Client: The target is a helix-turn-helix type 11 domain-containing protein from Leuconostoc.

Target sequence: MKDENLKNIENQILNTLPAGRSQAITLEKLAYLLHINKKRVSDVVADLRKRGYLIGSNRQAHGGMYLIVTSNEFWETVNTLQKSVNSQQAIINALLKHEERFARV

Starting minibinder: SDVERLYERVLREIRAALSGEPDPEFAELVVEQQAEINQPLVDEVEAAPDDPAARERAVAALERTRDQFERWAAEQ

Co-folded model of the target and the binder:
């Protein structure tokens, strides 16, 4: 029962996301089209991406979502994510410089 | 069945739309993902051939998939 509802939401998302970067739609619009809570859609999209579905995101402030159709879109998505990981790692490293002052045992 | 024929036709049309993709293995990955997305709905029809709701869901999904890739192809 609960699993069938989740699968239905996953199918709706995967069948509503447009093909290609130029057709990207915002999370807000996707949630509106499906009549599903925005947070729930966001969580399901994140899970789908972790499971390997080809879902890309625009680099603009609000980010539109789309089904990745070309290898160029694929590498753009991977590279954008890698840059975010690198940036967060740099922040962690900068914070950890303070650890020397309060030394761990 | 009619749904299976539509399914196979949609996958062929997607593959044709992707003929310009320089990496043929990536084009096949896209086709395979679309098959994976639609296969459960096609399976529902085969499991309940007398259920018109299952048929309607599968047809709607397959037509949406076709329309999405036709729209994408028209922009190329």
């Amino acid at each position: 029962m609960k699993d069938e509802n989740l699968k239905n939401i996953e199918n709706q998302i995967l069948n509503t996301l447009p093909a290609g970067r130029s057709q990207a739609i915002t999370l807000e619009k996707l949630a509106y089209l499906l009549h599903i809570n925005k947070k729930r859609v966001s969580d399901v999209v994140a899970d789908l991406r972790k499971r390997g579905y080809l879902i890309g995101s625009n680099r603009q402030a609000h980010g539109g979502m789309y089904l990745i159709v070309t290898s160029n879109e694929f590498w753009e998505t991977v590279n954008t994510l890698q840059k975010s990981v690198n940036s967060q790692q740099a922040i962690i490293n900068a914070l950890l410089k303070h650890e020397e002052r309060f030394a761990r045992v | 069945s009619d749904v299976e024929r539509l399914y196979e036709r949609v996958l062929r049309e997607i593959r044709a739309a992707l003929s310009g993709e320089p990496d043929p293995e990536f084009a096949e990955l896209v086709v395979e993902q679309q098959a994976e997305i639609n296969q459960p709905l096609v399976d529902e029809v085969e499991a309940a051939p007398d259920d018109p709701a299952a048929r309607e869901r599968a047809v709607a999904a397959l037509e949406r998939t076709r329309d999405q890739f036709e729209r994408w192809a028209a922009e190329q």

Consultant: All the structures and binding effects here come from computation, not from experiment.

Client: What does F26N do, in the binder's second helix?

Consultant: F26 rests against the target's I68, V69, T70, S71 and F74. With asparagine there, predicted binding is sharply reduced, and the start remains the running best. No reliable bound arrangement emerges, probably because a small polar amide cannot replace a large ring on this mostly hydrophobic patch.

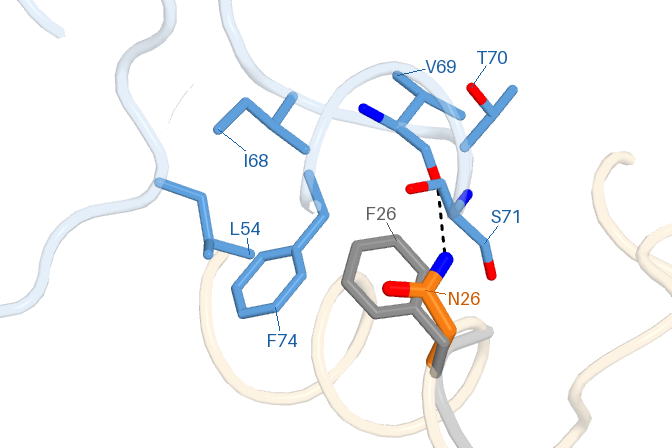
F26N beside target I68, V69, T70, S71 and F74, with the old side chain gray, the new one orange and target residues blue. These views use one predicted model apiece and draw its polar contacts as dashes; a bond that most other predictions lack is treated as absent in the text.

Client: And shortening two glutamates with E36D/E75D?

Consultant: E36, in the second helix, grazes target Y53, while E75, in the third, hydrogen-bonds to target S22 and Q23. Predicted binding is essentially unchanged, so the pair is not kept. D36 has no lasting contact, D75 holds only the S22 bond, and binder F69 picks up target A19. The longer reach seems dispensable, or its loss is offset.

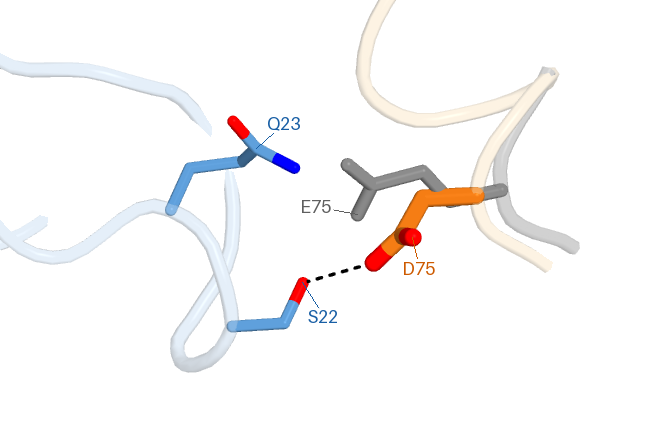
E75D next to target S22 and Q23.

Client: How about F26Y/E75M?

Consultant: This changes both the ring on the target's V69 patch and the partner of target S22 and Q23. The design ranks far lower. Y26 bonds to the backbone of target T70 but loses I68, and M75 lies against Q23 without hydrogen bonds. The added hydroxyl may displace the ring, though either mutation could be responsible.

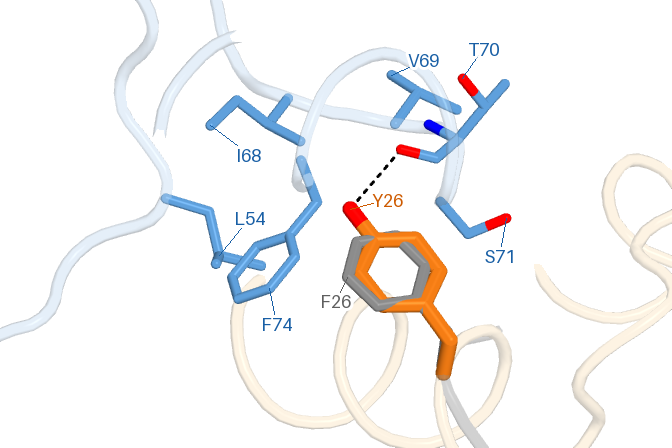
F26Y among target I68, V69, T70, S71 and F74.

Client: What happens with F26L alone?

Consultant: Leucine replaces the ring that spans the patch from target I68 to F74, and predicted binding is reduced. L26 reaches target T70 and S71 but none of the patch's hydrophobic residues. Elsewhere, binder F69 gains target A19 and binder Q68 loses its bond to target N15. Being nonpolar is apparently not enough at position 26; size and shape seem to matter too.

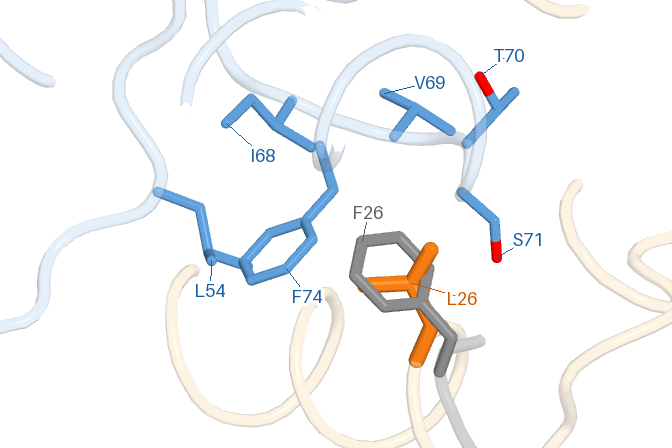
F26L with target I68, V69, T70, S71 and F74.

Client: What about R71K, in the third helix?

Consultant: R71 hydrogen-bonds to Q23 in a target loop. The design ranks about level with the running best and is not adopted. Lysine keeps that bond and also leans on Q23, so one long, positive donor appears to stand in for another.

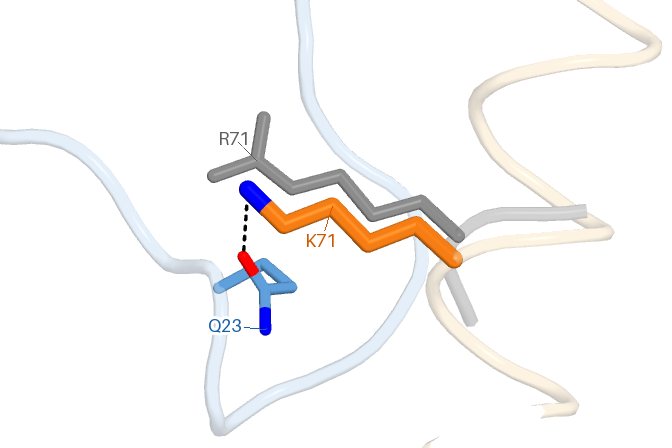
R71K beside target Q23.

Client: And R71Q?

Consultant: This removes the charge from the same partner of target Q23. Predicted binding hardly moves. Glutamine still bonds to Q23, although binder Q68 lets go of the backbone of target N15. A neutral polar group seems to serve as well as a positive one.

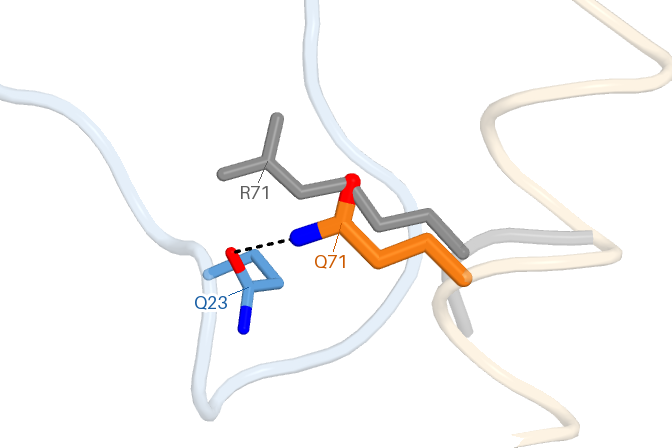
R71Q beside target Q23.

Client: What does D23S do?

Consultant: D23 sits in the loop between the binder's first two helices and only brushes target S71. The design ranks much lower, and its placement on the target becomes uncertain. So light a contact does not explain this. Aspartate often caps the start of a helix, so it may help organize the stretch carrying binder F26.

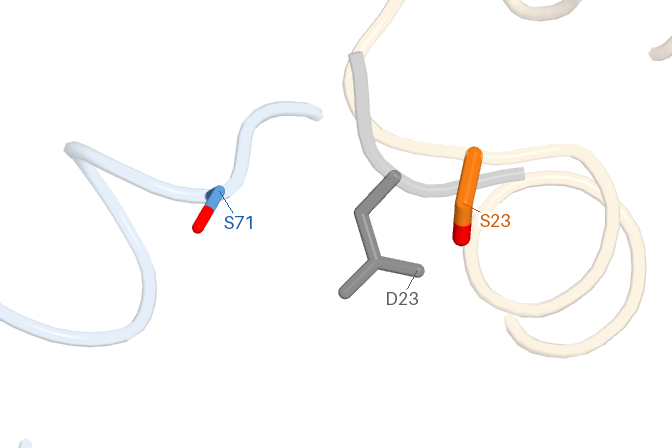
D23S near target S71.

Client: How does A60R fare?

Consultant: A60, in the third helix, has no consistent contact with the target. Predicted binding stays about the same, and the start is still the running best. Arginine finds no partner either, which suggests the position lies outside the interface.

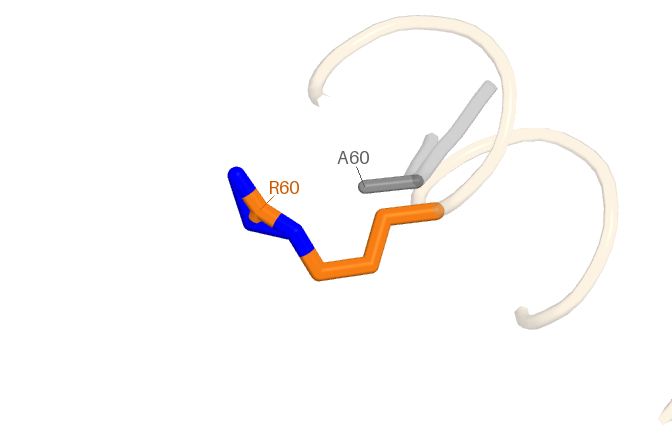
A60R, with no target residue near enough to show.

Client: What about E21Y, back in the binder's loop?

Consultant: E21 hydrogen-bonds to both the backbone and the side chain of target S71. Tyrosine greatly reduces predicted binding. It lies against target T70, and binder F69 gains target A19, but both S71 bonds are gone. A carboxylate can accept bonds from a backbone amide and a hydroxyl at once, which the bulky ring probably cannot imitate.

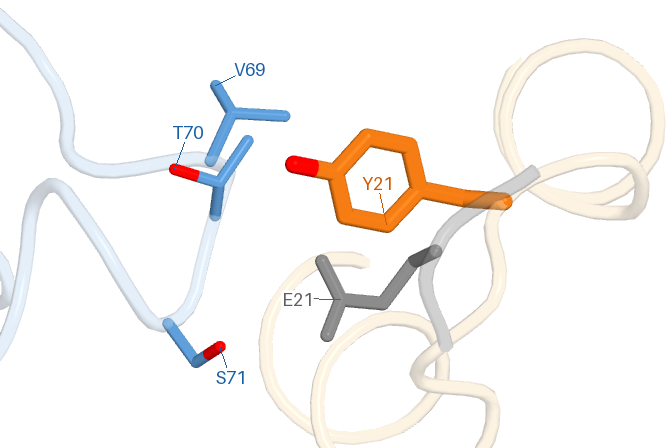
E21Y alongside target V69, T70 and S71.

Client: And T65H?

Consultant: T65, in the third helix, hydrogen-bonds to target N15. The ranking is about the same, so threonine stays. Histidine engages both the side chain and backbone of N15, while binder E36 and I37 gain contacts with target Y53 and N15, respectively. However, binder Q68 loses its bonds to the target backbone, and binder W72 leaves target A19. The gains and losses plausibly cancel.

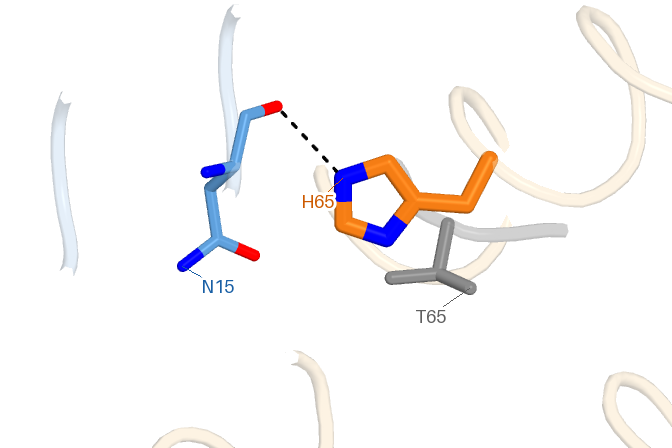
T65H next to target N15.

Client: What comes of Q33K, in the second helix?

Consultant: Q33 lies against target Y53 and L54 and bonds to the L54 backbone. Predicted binding is roughly unchanged. Lysine retains only the packing against L54, while binder Q68 gains a bond to the backbone of target L14. The glutamine's hydrogen bond therefore looks replaceable.

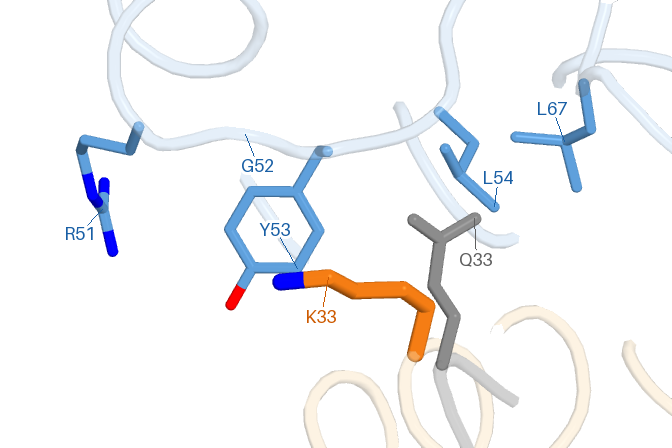
Q33K with target R51, Y53, L54 and L67.

Client: And Q33M?

Consultant: Starting again from the glutamine on target Y53 and L54, this design ranks lower. Methionine touches both but makes no backbone bond. Lysine loses that bond without penalty, so its absence is not a full explanation. The site may prefer a side chain with a polar tip.

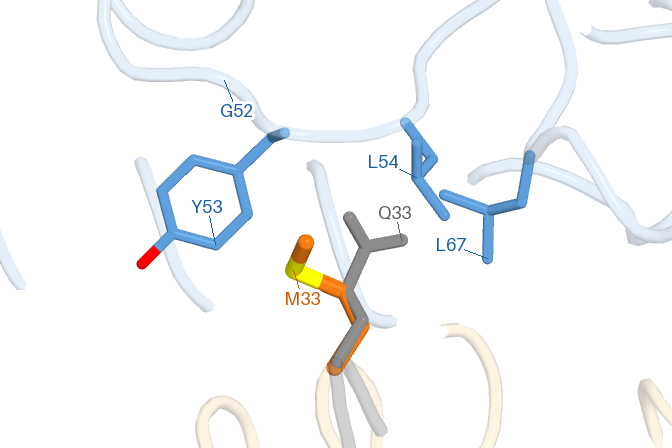
Q33M with target Y53, L54 and L67.

Client: What does E21I give?

Consultant: It replaces the glutamate that grips target S71, and predicted binding is strongly reduced. Isoleucine only skims target V69, though binder F69 again gains target A19. As with tyrosine, losing the S71 hydrogen bonds is the likely cost.

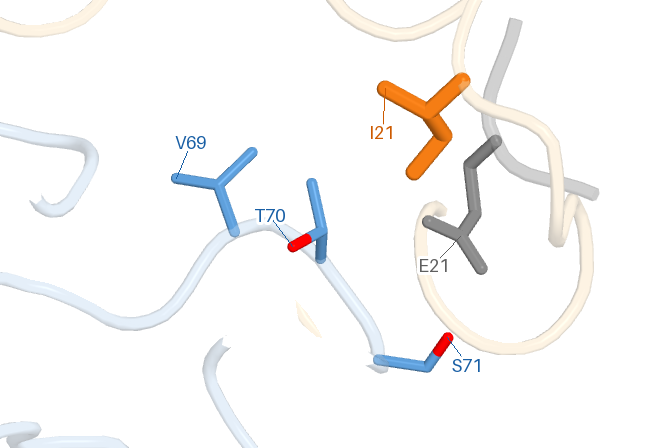
E21I near target V69, T70 and S71.

Client: How about W72F, in the third helix?

Consultant: W72 sits against target A19 and V69. Predicted binding is improved, and this design becomes the running best. Phenylalanine keeps both contacts and adds target T70, while binder Q68 gains a bond to the backbone of target L14. The smaller ring may settle more easily between the two target loops.

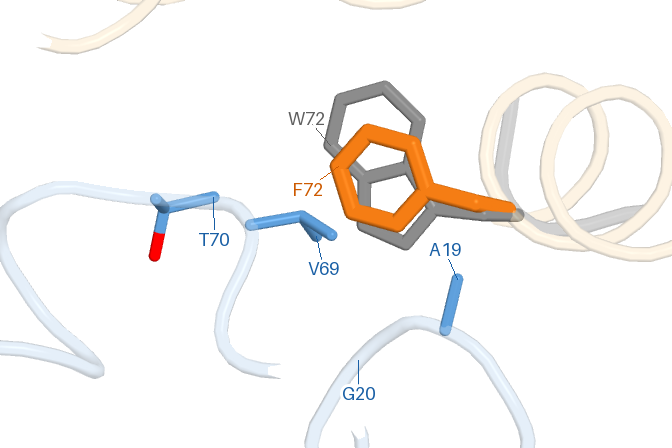
W72F among target A19, G20, V69 and T70.

Client: With W72F carried forward, what does L18F/E21Q do?

Consultant: L18, in the first helix, just reaches target V69, and E21 still bonds to target S71. The pair ranks far below the running best. F18 presses against V69 and binder D23 picks up S71, but Q21 has no stable contact. The other mutations at 21 make the missing carboxylate the likelier cause, although L18F is not tested alone.

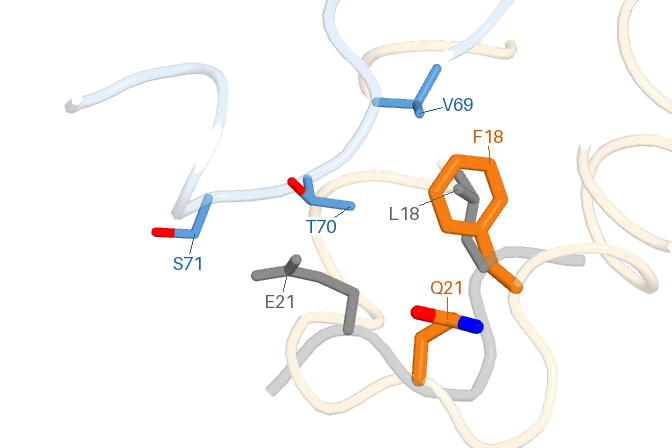
L18F/E21Q by target V69, T70 and S71.

Client: And reversing a charge with E36K?

Consultant: E36 makes only glancing contact with target Y53. Predicted binding is reduced. Lysine actually packs more closely on Y53, while binder Q68 loses its bond to target L14. Since aspartate is tolerated in the earlier pair, positive charge may be unwelcome beside this basic stretch of the target.

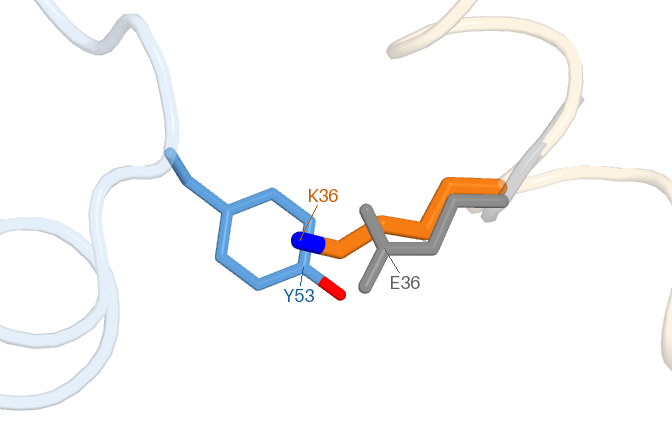
E36K beside target Y53.

Client: What about F26D?

Consultant: F26 still covers target I68, V69, T70, S71 and F74. The design ranks far lower, with no dependable bound structure. Aspartate removes the ring and brings a charge to a largely nonpolar surface, where shedding its water is probably costly.

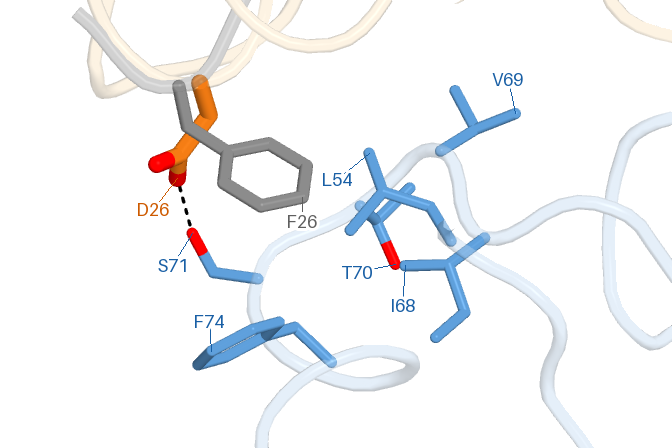
F26D with target I68, V69, T70, S71 and F74.

Client: What is the effect of P22L?

Consultant: P22 lies in the binder's loop, in faint contact with target S71. Predicted binding is heavily reduced, and the binder cannot be placed with confidence. Direct contacts do not account for this. Proline's rigidity may hold the loop so that neighboring E21 faces its partner.

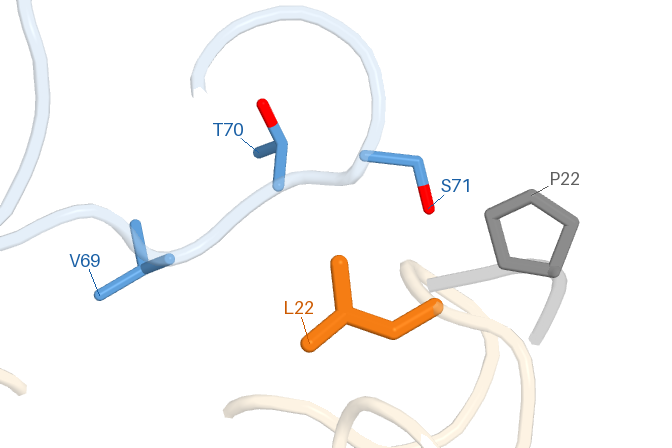
P22L near target V69, T70 and S71.

Client: And Q34Y/Q68S?

Consultant: Q34, in the second helix, scarcely meets target L67, while Q68, in the third, bonds to the backbones of target L14 and L17. This design ranks higher and becomes the running best. Y34 packs against L67, and S68 bonds to the backbone of target A19 and, through its own backbone, to target Q23. Binder L18 and E36 settle onto target V69 and Y53, while binder R64 and F72 stop packing against target N15 and A19, respectively. The ring may cover more hydrophobic surface and serine may let its helix sit closer, but their contributions cannot be separated.

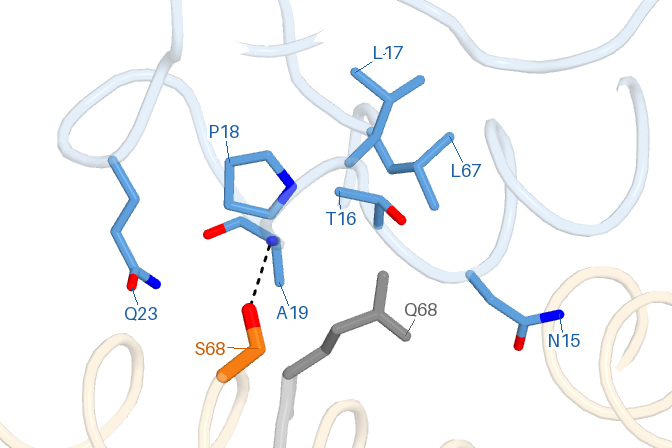
Q68S with target N15, L17, A19 and Q23.

Client: Which design is best overall?

Consultant: The one carrying Q34Y/Q68S/W72F. It ranks far higher than the start, and its interface is predicted with confidence.

Its sequence: SDVERLYERVLREIRAALSGEPDPEFAELVVEQYAEINQPLVDEVEAAPDDPAARERAVAALERTRDSFERFAAEQ

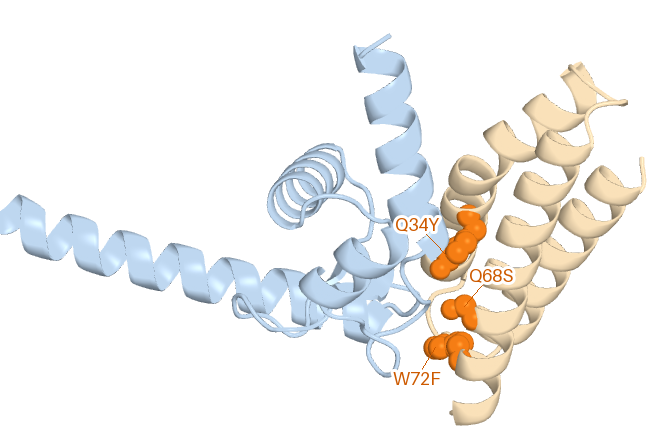
The final complex, with the target pale blue, the binder pale orange and the Q34Y/Q68S/W72F side chains as orange spheres.

Client: So what does this target want from a binder?

Consultant: The predictions favor a hydrophobic core around target V69. Binder position 26 does best with phenylalanine, and position 72 prefers phenylalanine to tryptophan. Binder L18, V30 and F69 also meet V69, while L29 and I37 cover target L54 and L14. Tyrosine at 34 and serine at 68 are favored as a pair.

Beside that core, they favor glutamate at binder position 21 to bond with target S71, and keeping binder P22 and D23, probably for the loop's shape. The polar edge is more forgiving: the binder tolerates lysine at 33, histidine at 65, lysine or glutamine at 71, and aspartates at 36 and 75 together.

The predictions argue against smaller or polar residues at 26, replacing the loop residues at 21 through 23, methionine at 33 and lysine at 36. Extra contact alone does not reliably improve predicted binding, especially when it comes at the expense of the glutamate's bonds to target S71.